# Designing a helical minibinder against GpW

The site on the GpW protein posed a mixed chemical problem. One helical stretch was rich in alanines, whose methyl groups offer only shallow relief, with polar side chains interspersed among them. Another stretch set arginines beside proline, valine and leucine. A binder had to cover nonpolar surface while accommodating charged and polar groups that are costly to remove from water.

The target sequence was: MAYTAADLARIQSAIAKGELEVQYADRKVRYRSIAELREAQTEIVRALDRANPRSRVFRLRHGGKGVR

The starting minibinder, 90 residues long, was: HLLKDLNSIIILININIDYVKKLINDFLEDVKEIVREILNASKEEKEKLIRLLEELIRDNIEFITEVIPQMLSVIIEEAEKFIEKVKAAQ

Modelled complex:
């Protein structure tokens, strides 16, 4: 599932409020704990990092590094 | 109660501002590094680096342009919910 910047903002809002339920664009998710909520936040950040052009620029500039 | 909700919105705004600042700063750092490499490159390397710079600029502007309205829409939703709570408290 692809995450968006809105998804990040929504989970950040839930964390700030101390709420375990997050309403994403297409579904509502209830987490079991604050720890699980923060883990989900980390997963969303990682998904956004993969979509970030910096990751692609790194591959283009260092594309032969893993192939070398 | 209401103050806690307002504080949450302020926290959300600050976190989103920091995220966008990071995206812009990272983009500017990459541009500076590639430009520096172009200025010192051979003719053949220069052509490849210019293509990389063009892709970098296009892709980063597209990404940042998509991120900002998505974050703003959530902030606006939270602000609207807050306003409704204030009205109900009358």

All structures were predicted, and every change in binding was calculated from them rather than measured. Each design carried a single mutation and was compared with the template, meaning the best design up to that point.

## The polar ends and the patch around target Pro53

Glu33Ser, in the binder's first helix, left computed binding about the same. The glutamate had rested against target Arg61 and formed a salt bridge with it, whereas serine made a hydrogen bond to that arginine. Elsewhere, binder Glu78 gained a hydrogen bond to target Ser13. The charge at position 33 appeared dispensable, perhaps because binder Glu37 also paired with Arg61. The template kept Glu33.

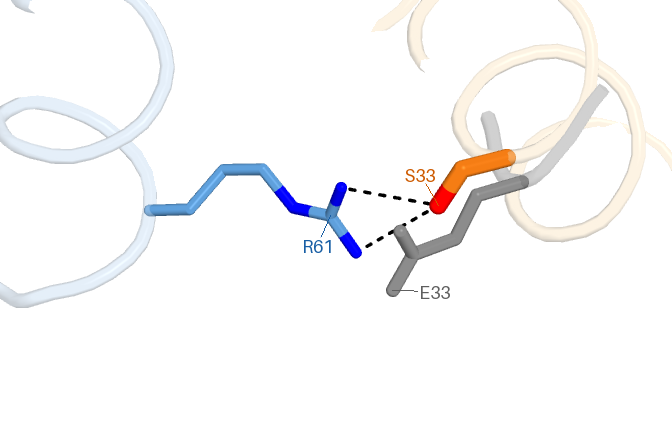
Binder Glu33Ser is shown beside target Arg61, with the old side chain in gray, the new one in orange and the target in blue. Throughout, dashed lines are the polar contacts of just the one model drawn; a bond that most other predictions lack is treated as absent in the text.

In the second helix, Phe63Trp was predicted to be tolerated, without an advantage. Phenylalanine had lain against target Ala51, Asn52 and Pro53, and the larger indole ring kept those contacts while reaching target Leu48. Binder Asp26, however, lost its salt bridge to target Arg54. The gain and the loss may have offset each other, and the mutation was not retained.

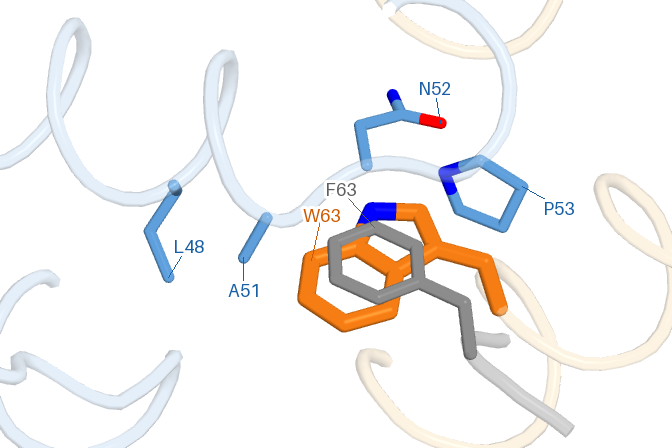
Binder Phe63Trp is shown with target Leu48, Ala51, Asn52 and Pro53.

The calculation was indifferent to Glu78Asp, farther along the second helix. Although shorter by a methylene group, aspartate preserved the salt bridge to target Lys17 and added a hydrogen bond to target Ser13. Binder Ser8 and Gln70 also gained hydrogen bonds to the target backbone at Ala16 and Ala6, respectively. Such bonds may add little where water competes for the same partners. Glu78 stayed.

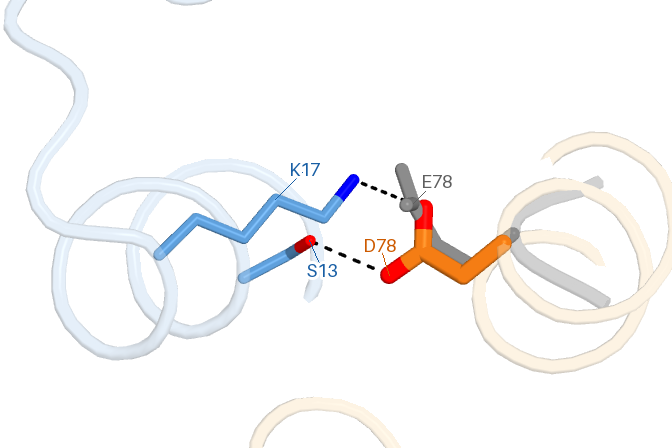
Binder Glu78Asp is shown near target Ser13 and Lys17.

## Along the target's alanine-rich helix

Val74Phe, in the second helix, was predicted to impair binding. Valine had fitted against target Ala6, Ala9 and Arg10. With phenylalanine the complex could not be modelled reliably, so there were no trustworthy new contacts to compare. A plausible reading was that the ring was too bulky for a place where the helices approached closely. The template kept valine.

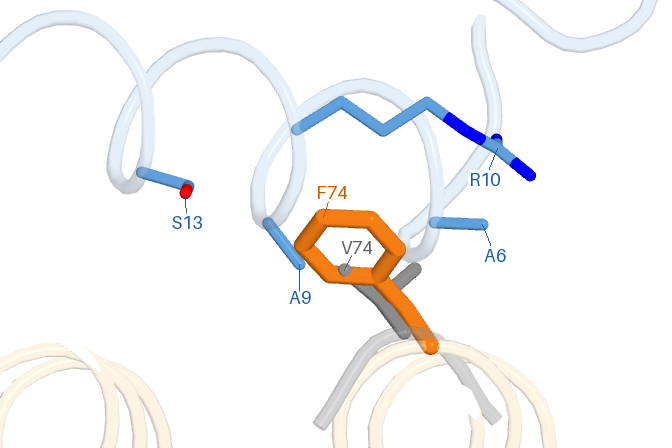
Binder Val74Phe is shown with target Ala6, Ala9, Arg10 and Ser13.

Ile15Met, in the first helix, was predicted to improve binding. The binder's isoleucine had touched only target Gln12. Methionine kept that contact, reached target Ile15 and made a backbone hydrogen bond with Gln12, suggesting that a longer, unbranched side chain followed this surface better.

Other contacts shifted too. Binder Ser8 met target Lys17 and hydrogen-bonded to the backbone of target Ala16, while binder Tyr19 reached target Val45. In exchange, binder Asp26 lost its salt bridge to target Arg54, and binder Glu33 and Phe63 no longer lay against target Arg61 and Ala51, respectively. This design became the template.

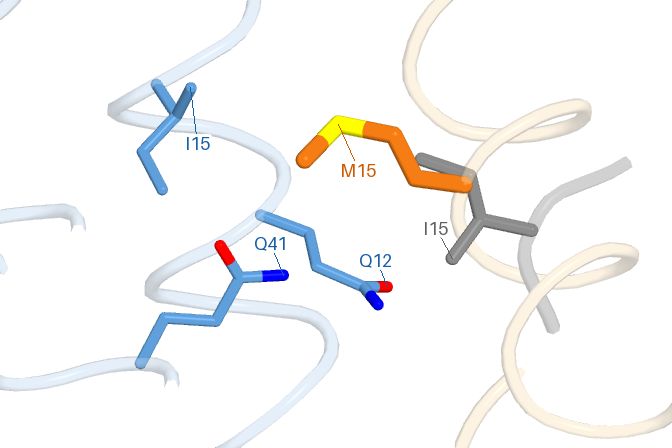
Binder Ile15Met is shown with target Gln12, Ile15 and Gln41.

Predicted affinity was essentially unchanged by Lys4Gln, near the start of the first helix. Neither lysine nor glutamine made a lasting contact with the target, so removing the positive charge probably had little to act on. The mutation was not carried forward.

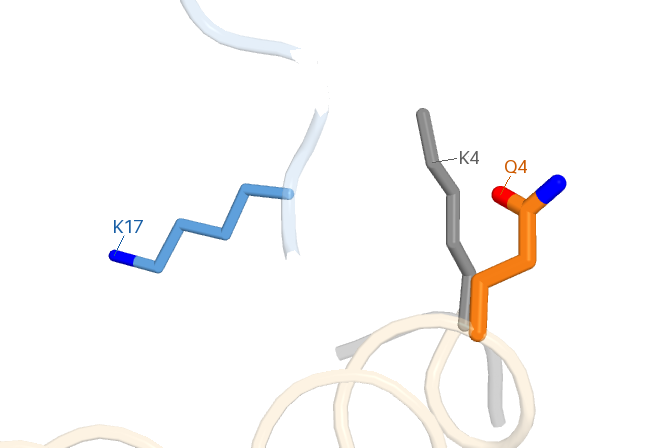
Binder Lys4Gln is shown with target Lys17.

## Nonpolar contacts on both binder helices

Phe63Thr was neither favored nor disfavored by the calculation. In this template the binder's phenylalanine contacted target Asn52 and Pro53, whereas threonine only grazed Asn52. Binder Asp30 gained a contact with target Phe58, and binder Tyr19 lost one with target Leu48. The ring seemed to contribute little in this setting, where it was already out of contact with target Ala51. Phe63 nevertheless remained in the template.

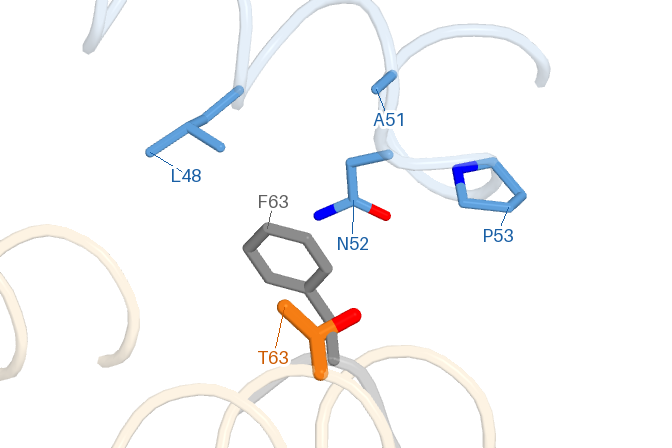
Binder Phe63Thr is shown with target Leu48, Ala51, Asn52 and Pro53.

Computed binding held steady with Ile11Leu in the first helix. Both isomers rested against target Ala16, whose small methyl group could apparently be covered with either branching pattern. The template retained isoleucine.

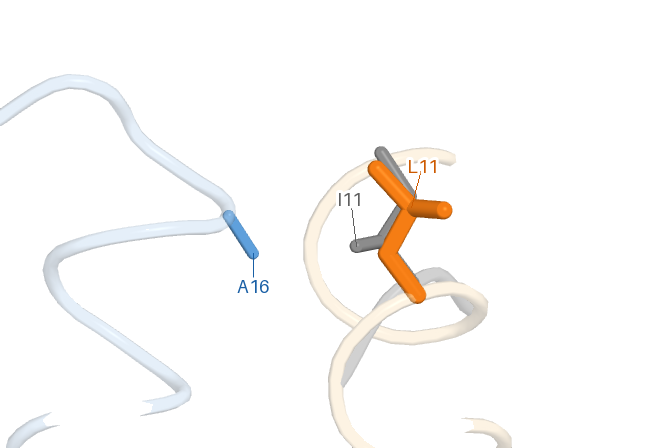
Binder Ile11Leu is shown beside target Ala16.

Leu56Gln, in the second helix, was predicted to be tolerated but brought no gain. Leucine had lain against target Arg54, while glutamine made only a glancing contact with target Phe58. Binder Glu33 also came against Phe58, which may have compensated for the lost nonpolar contact. Leu56 was kept.

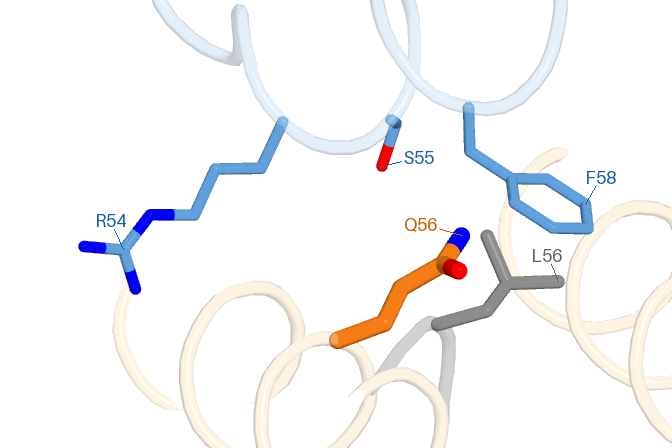
Binder Leu56Gln is shown with target Arg54, Ser55 and Phe58.

## The target segment from Ala51 to Arg56

Computed binding went up with Asn60Ser in the second helix. Asparagine had only brushed target Asn52 and Arg54, and serine was similarly marginal against target Pro53. The clearer changes lay elsewhere: binder Leu52 gained a contact with target Leu60, and binder Phe63 regained target Ala51. The smaller side chain may have let its neighbors settle more closely onto the target. The new template carried both Met15 and Ser60.

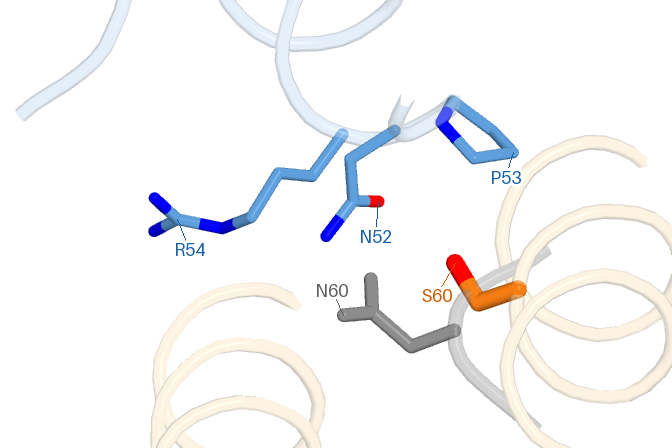
Binder Asn60Ser is shown with target Asn52, Pro53 and Arg54.

On that template, Phe63Ile was disfavored by the calculation. Isoleucine kept the contacts with target Asn52 and Pro53 and added Arg54, but gave up Ala51. Binder Tyr19, Ile34 and Leu52 lost their respective contacts with target Leu48, Arg61 and Leu60, and binder Asp26 came near the similarly charged target Asp49. Replacing the flat ring with a branched chain appeared to disturb the fit well beyond the mutated position, and the design was set aside.

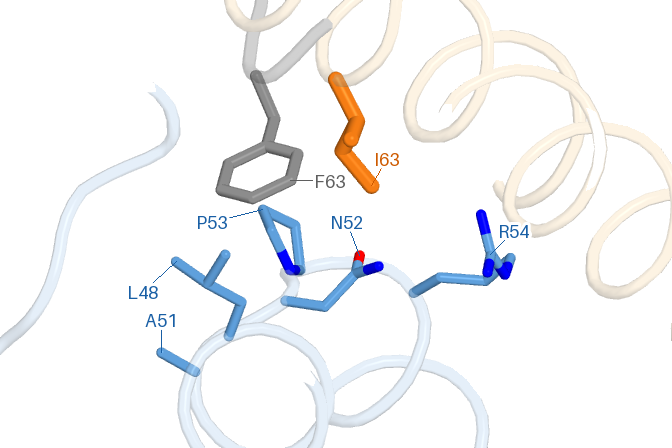
Binder Phe63Ile is shown with target Leu48, Ala51, Asn52, Pro53 and Arg54.

With Phe63Arg, predicted affinity was lower. Arginine touched target Asn52 but left Ala51 and Pro53. Binder Asp26 again approached target Asp49, binder Ile34 and Leu52 parted from target Arg61, and Leu52 also lost target Leu60. A flexible cation was probably a poor substitute for a ring on a partly nonpolar patch close to the target's own arginines. The template was unchanged.

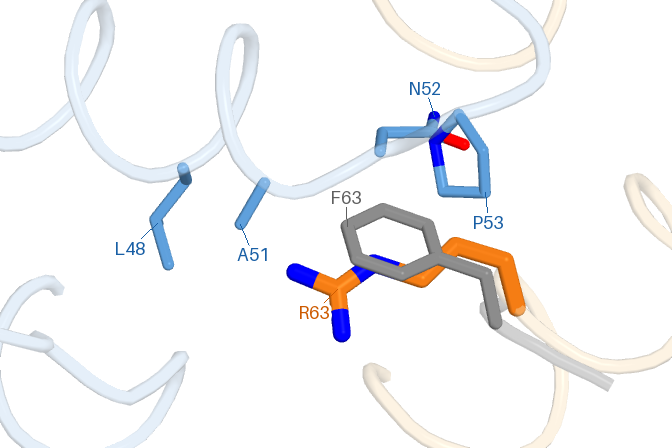
Binder Phe63Arg is shown with target Leu48, Ala51, Asn52 and Pro53.

Glu55Arg, a charge reversal in the second helix, made no appreciable difference to computed binding. A salt bridge with target Arg56 gave way to neighboring positive charges, and binder Asp30 no longer lay against target Arg54. Meanwhile, binder Glu77 gained a salt bridge to target Arg10. That pair may have compensated, or water may have screened the repulsion. Glu55 stayed in place.

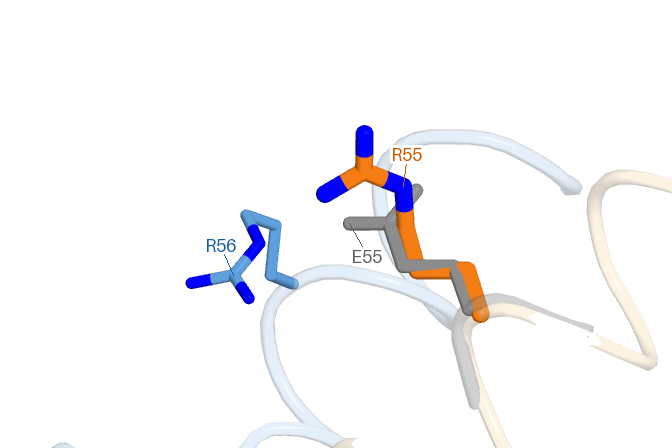
Binder Glu55Arg is shown beside target Arg56.

Phe63Val was predicted to be damaging. Valine contacted target Asn52 and Pro53 but missed Ala51. Binder Tyr19 lost target Leu48, and binder Asp26 and Asp30 no longer rested against target Arg54, with Asp26 again near target Asp49. New contacts from binder Lys22 to target Val45 and from binder Ile34 to target Phe58 apparently did not make up for this, and Phe63 was kept.

Contact with target Ala51 offered one interpretation of the results at this position. Isoleucine, arginine and valine all lost it, tryptophan preserved it, and threonine had been tested on a template that already lacked it.

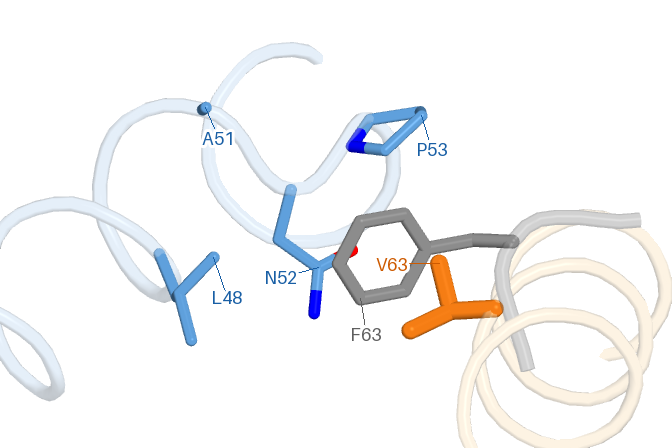
Binder Phe63Val is shown with target Leu48, Ala51, Asn52 and Pro53.

## Beside target Gln12

Asn16Val, in the first helix, was predicted to improve binding by a large margin. Asparagine had formed a hydrogen bond with target Gln12, whereas valine only skimmed that residue, so the contacts alone did not explain the gain. Possibly the partly buried amide had cost more to remove from water than its hydrogen bond repaid, a penalty that a small nonpolar side chain would avoid. Val16 joined Met15 and Ser60 in the template.

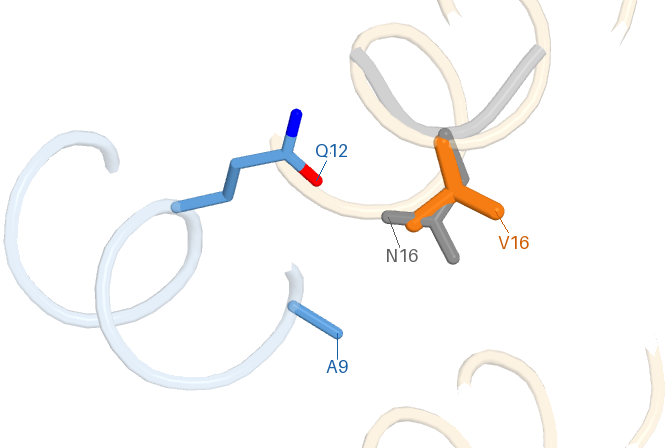
Binder Asn16Val is shown with target Ala9 and Gln12.

## The periphery and the target's arginines

Predicted affinity stayed about level with Lys48Arg in the second helix. Lysine had made faint contact with target Leu60 and Arg61, and arginine donated a hydrogen bond to the backbone of Leu60. At the edge of the interface, that bond may have done no more than repay the cost of restraining a long side chain. The template kept lysine.

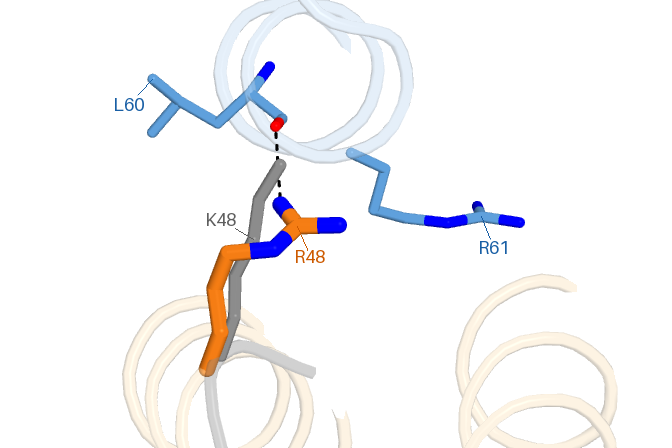
Binder Lys48Arg is shown with target Leu60 and Arg61.

Leu3Ile, near the binder's amino terminus, was neutral in the calculation. Neither side chain engaged the target consistently, and the exchange preserved both size and nonpolar character. It was not adopted.

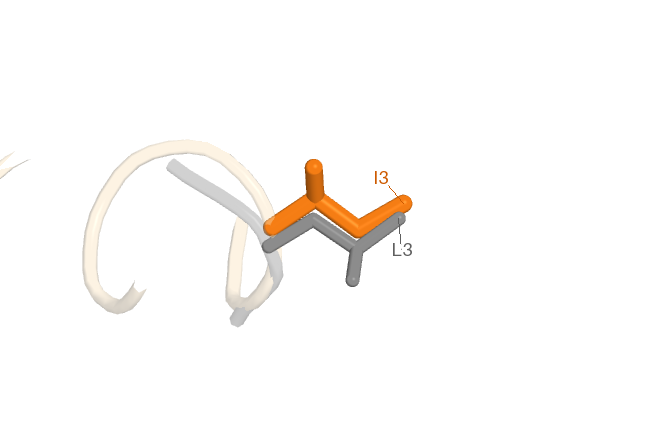
Binder Leu3Ile is shown with no target residue close enough to be drawn.

Asp26Gln, in the first helix, left computed binding much as it was. Glutamine still lay against target Arg54 but could not supply the aspartate's salt bridge. Binder Asp30 also paired with that arginine in the template, which may have made the charge at position 26 redundant. Asp26 was retained.

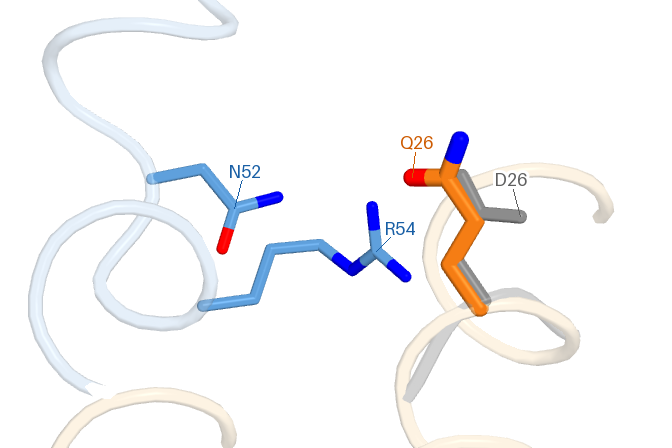
Binder Asp26Gln is shown with target Asn52 and Arg54.

## The interface as a whole

The best design combined Ile15Met, Asn60Ser and Asn16Val, and its predicted affinity was far higher than that of the starting minibinder.

Its sequence was: HLLKDLNSIIILINMVIDYVKKLINDFLEDVKEIVREILNASKEEKEKLIRLLEELIRDSIEFITEVIPQMLSVIIEEAEKFIEKVKAAQ

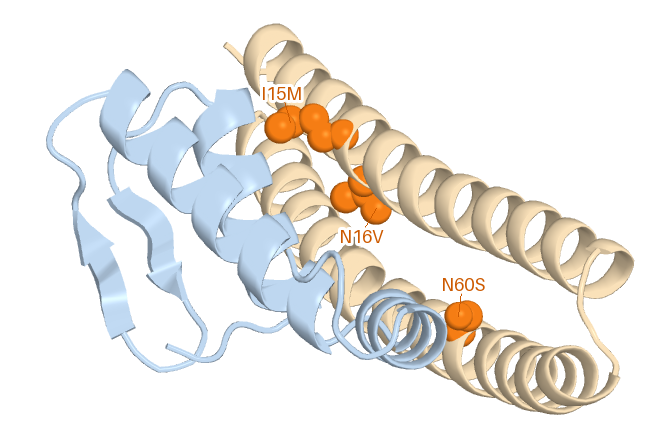
The whole final complex is shown with the target in pale blue, the binder in pale orange and the side chains that differ from the start as orange spheres.

Along the target's alanine-rich helix, the predictions favored a largely nonpolar binder face. Ile11, Leu12, Met15 and Tyr19 supplied it from the binder's first helix, and Val67, Met71 and Val74 from the second, with Gln70 hydrogen-bonding to the target backbone. Of these, only positions 11, 15 and 74 were varied. Position 11 accepted isoleucine or leucine, flexible methionine was preferred at 15, and compact valine was preferred at 74. The largest predicted gain came from placing valine instead of asparagine at binder position 16, beside target Gln12.

Around target Ala51 and Pro53, the calculation favored a small serine at binder position 60 together with an aromatic ring at 63, while binder Leu52 covered target Leu60 and Arg61 farther along. Acidic binder residues faced the target's positive charges: Asp26 and Asp30 at Arg54, Glu55 and Asp59 at Arg56, Glu33 and Glu37 at Arg61, and Glu78 at Lys17. Individual acids could be replaced where another served the same arginine, although removing several together was not tested.

The predictions argued against a bulky ring at binder position 74, and against branched aliphatic residues or arginine at 63 once Ser60 was present. Overall, they favored well-fitted nonpolar side chains over additional hydrogen bonds at the rim.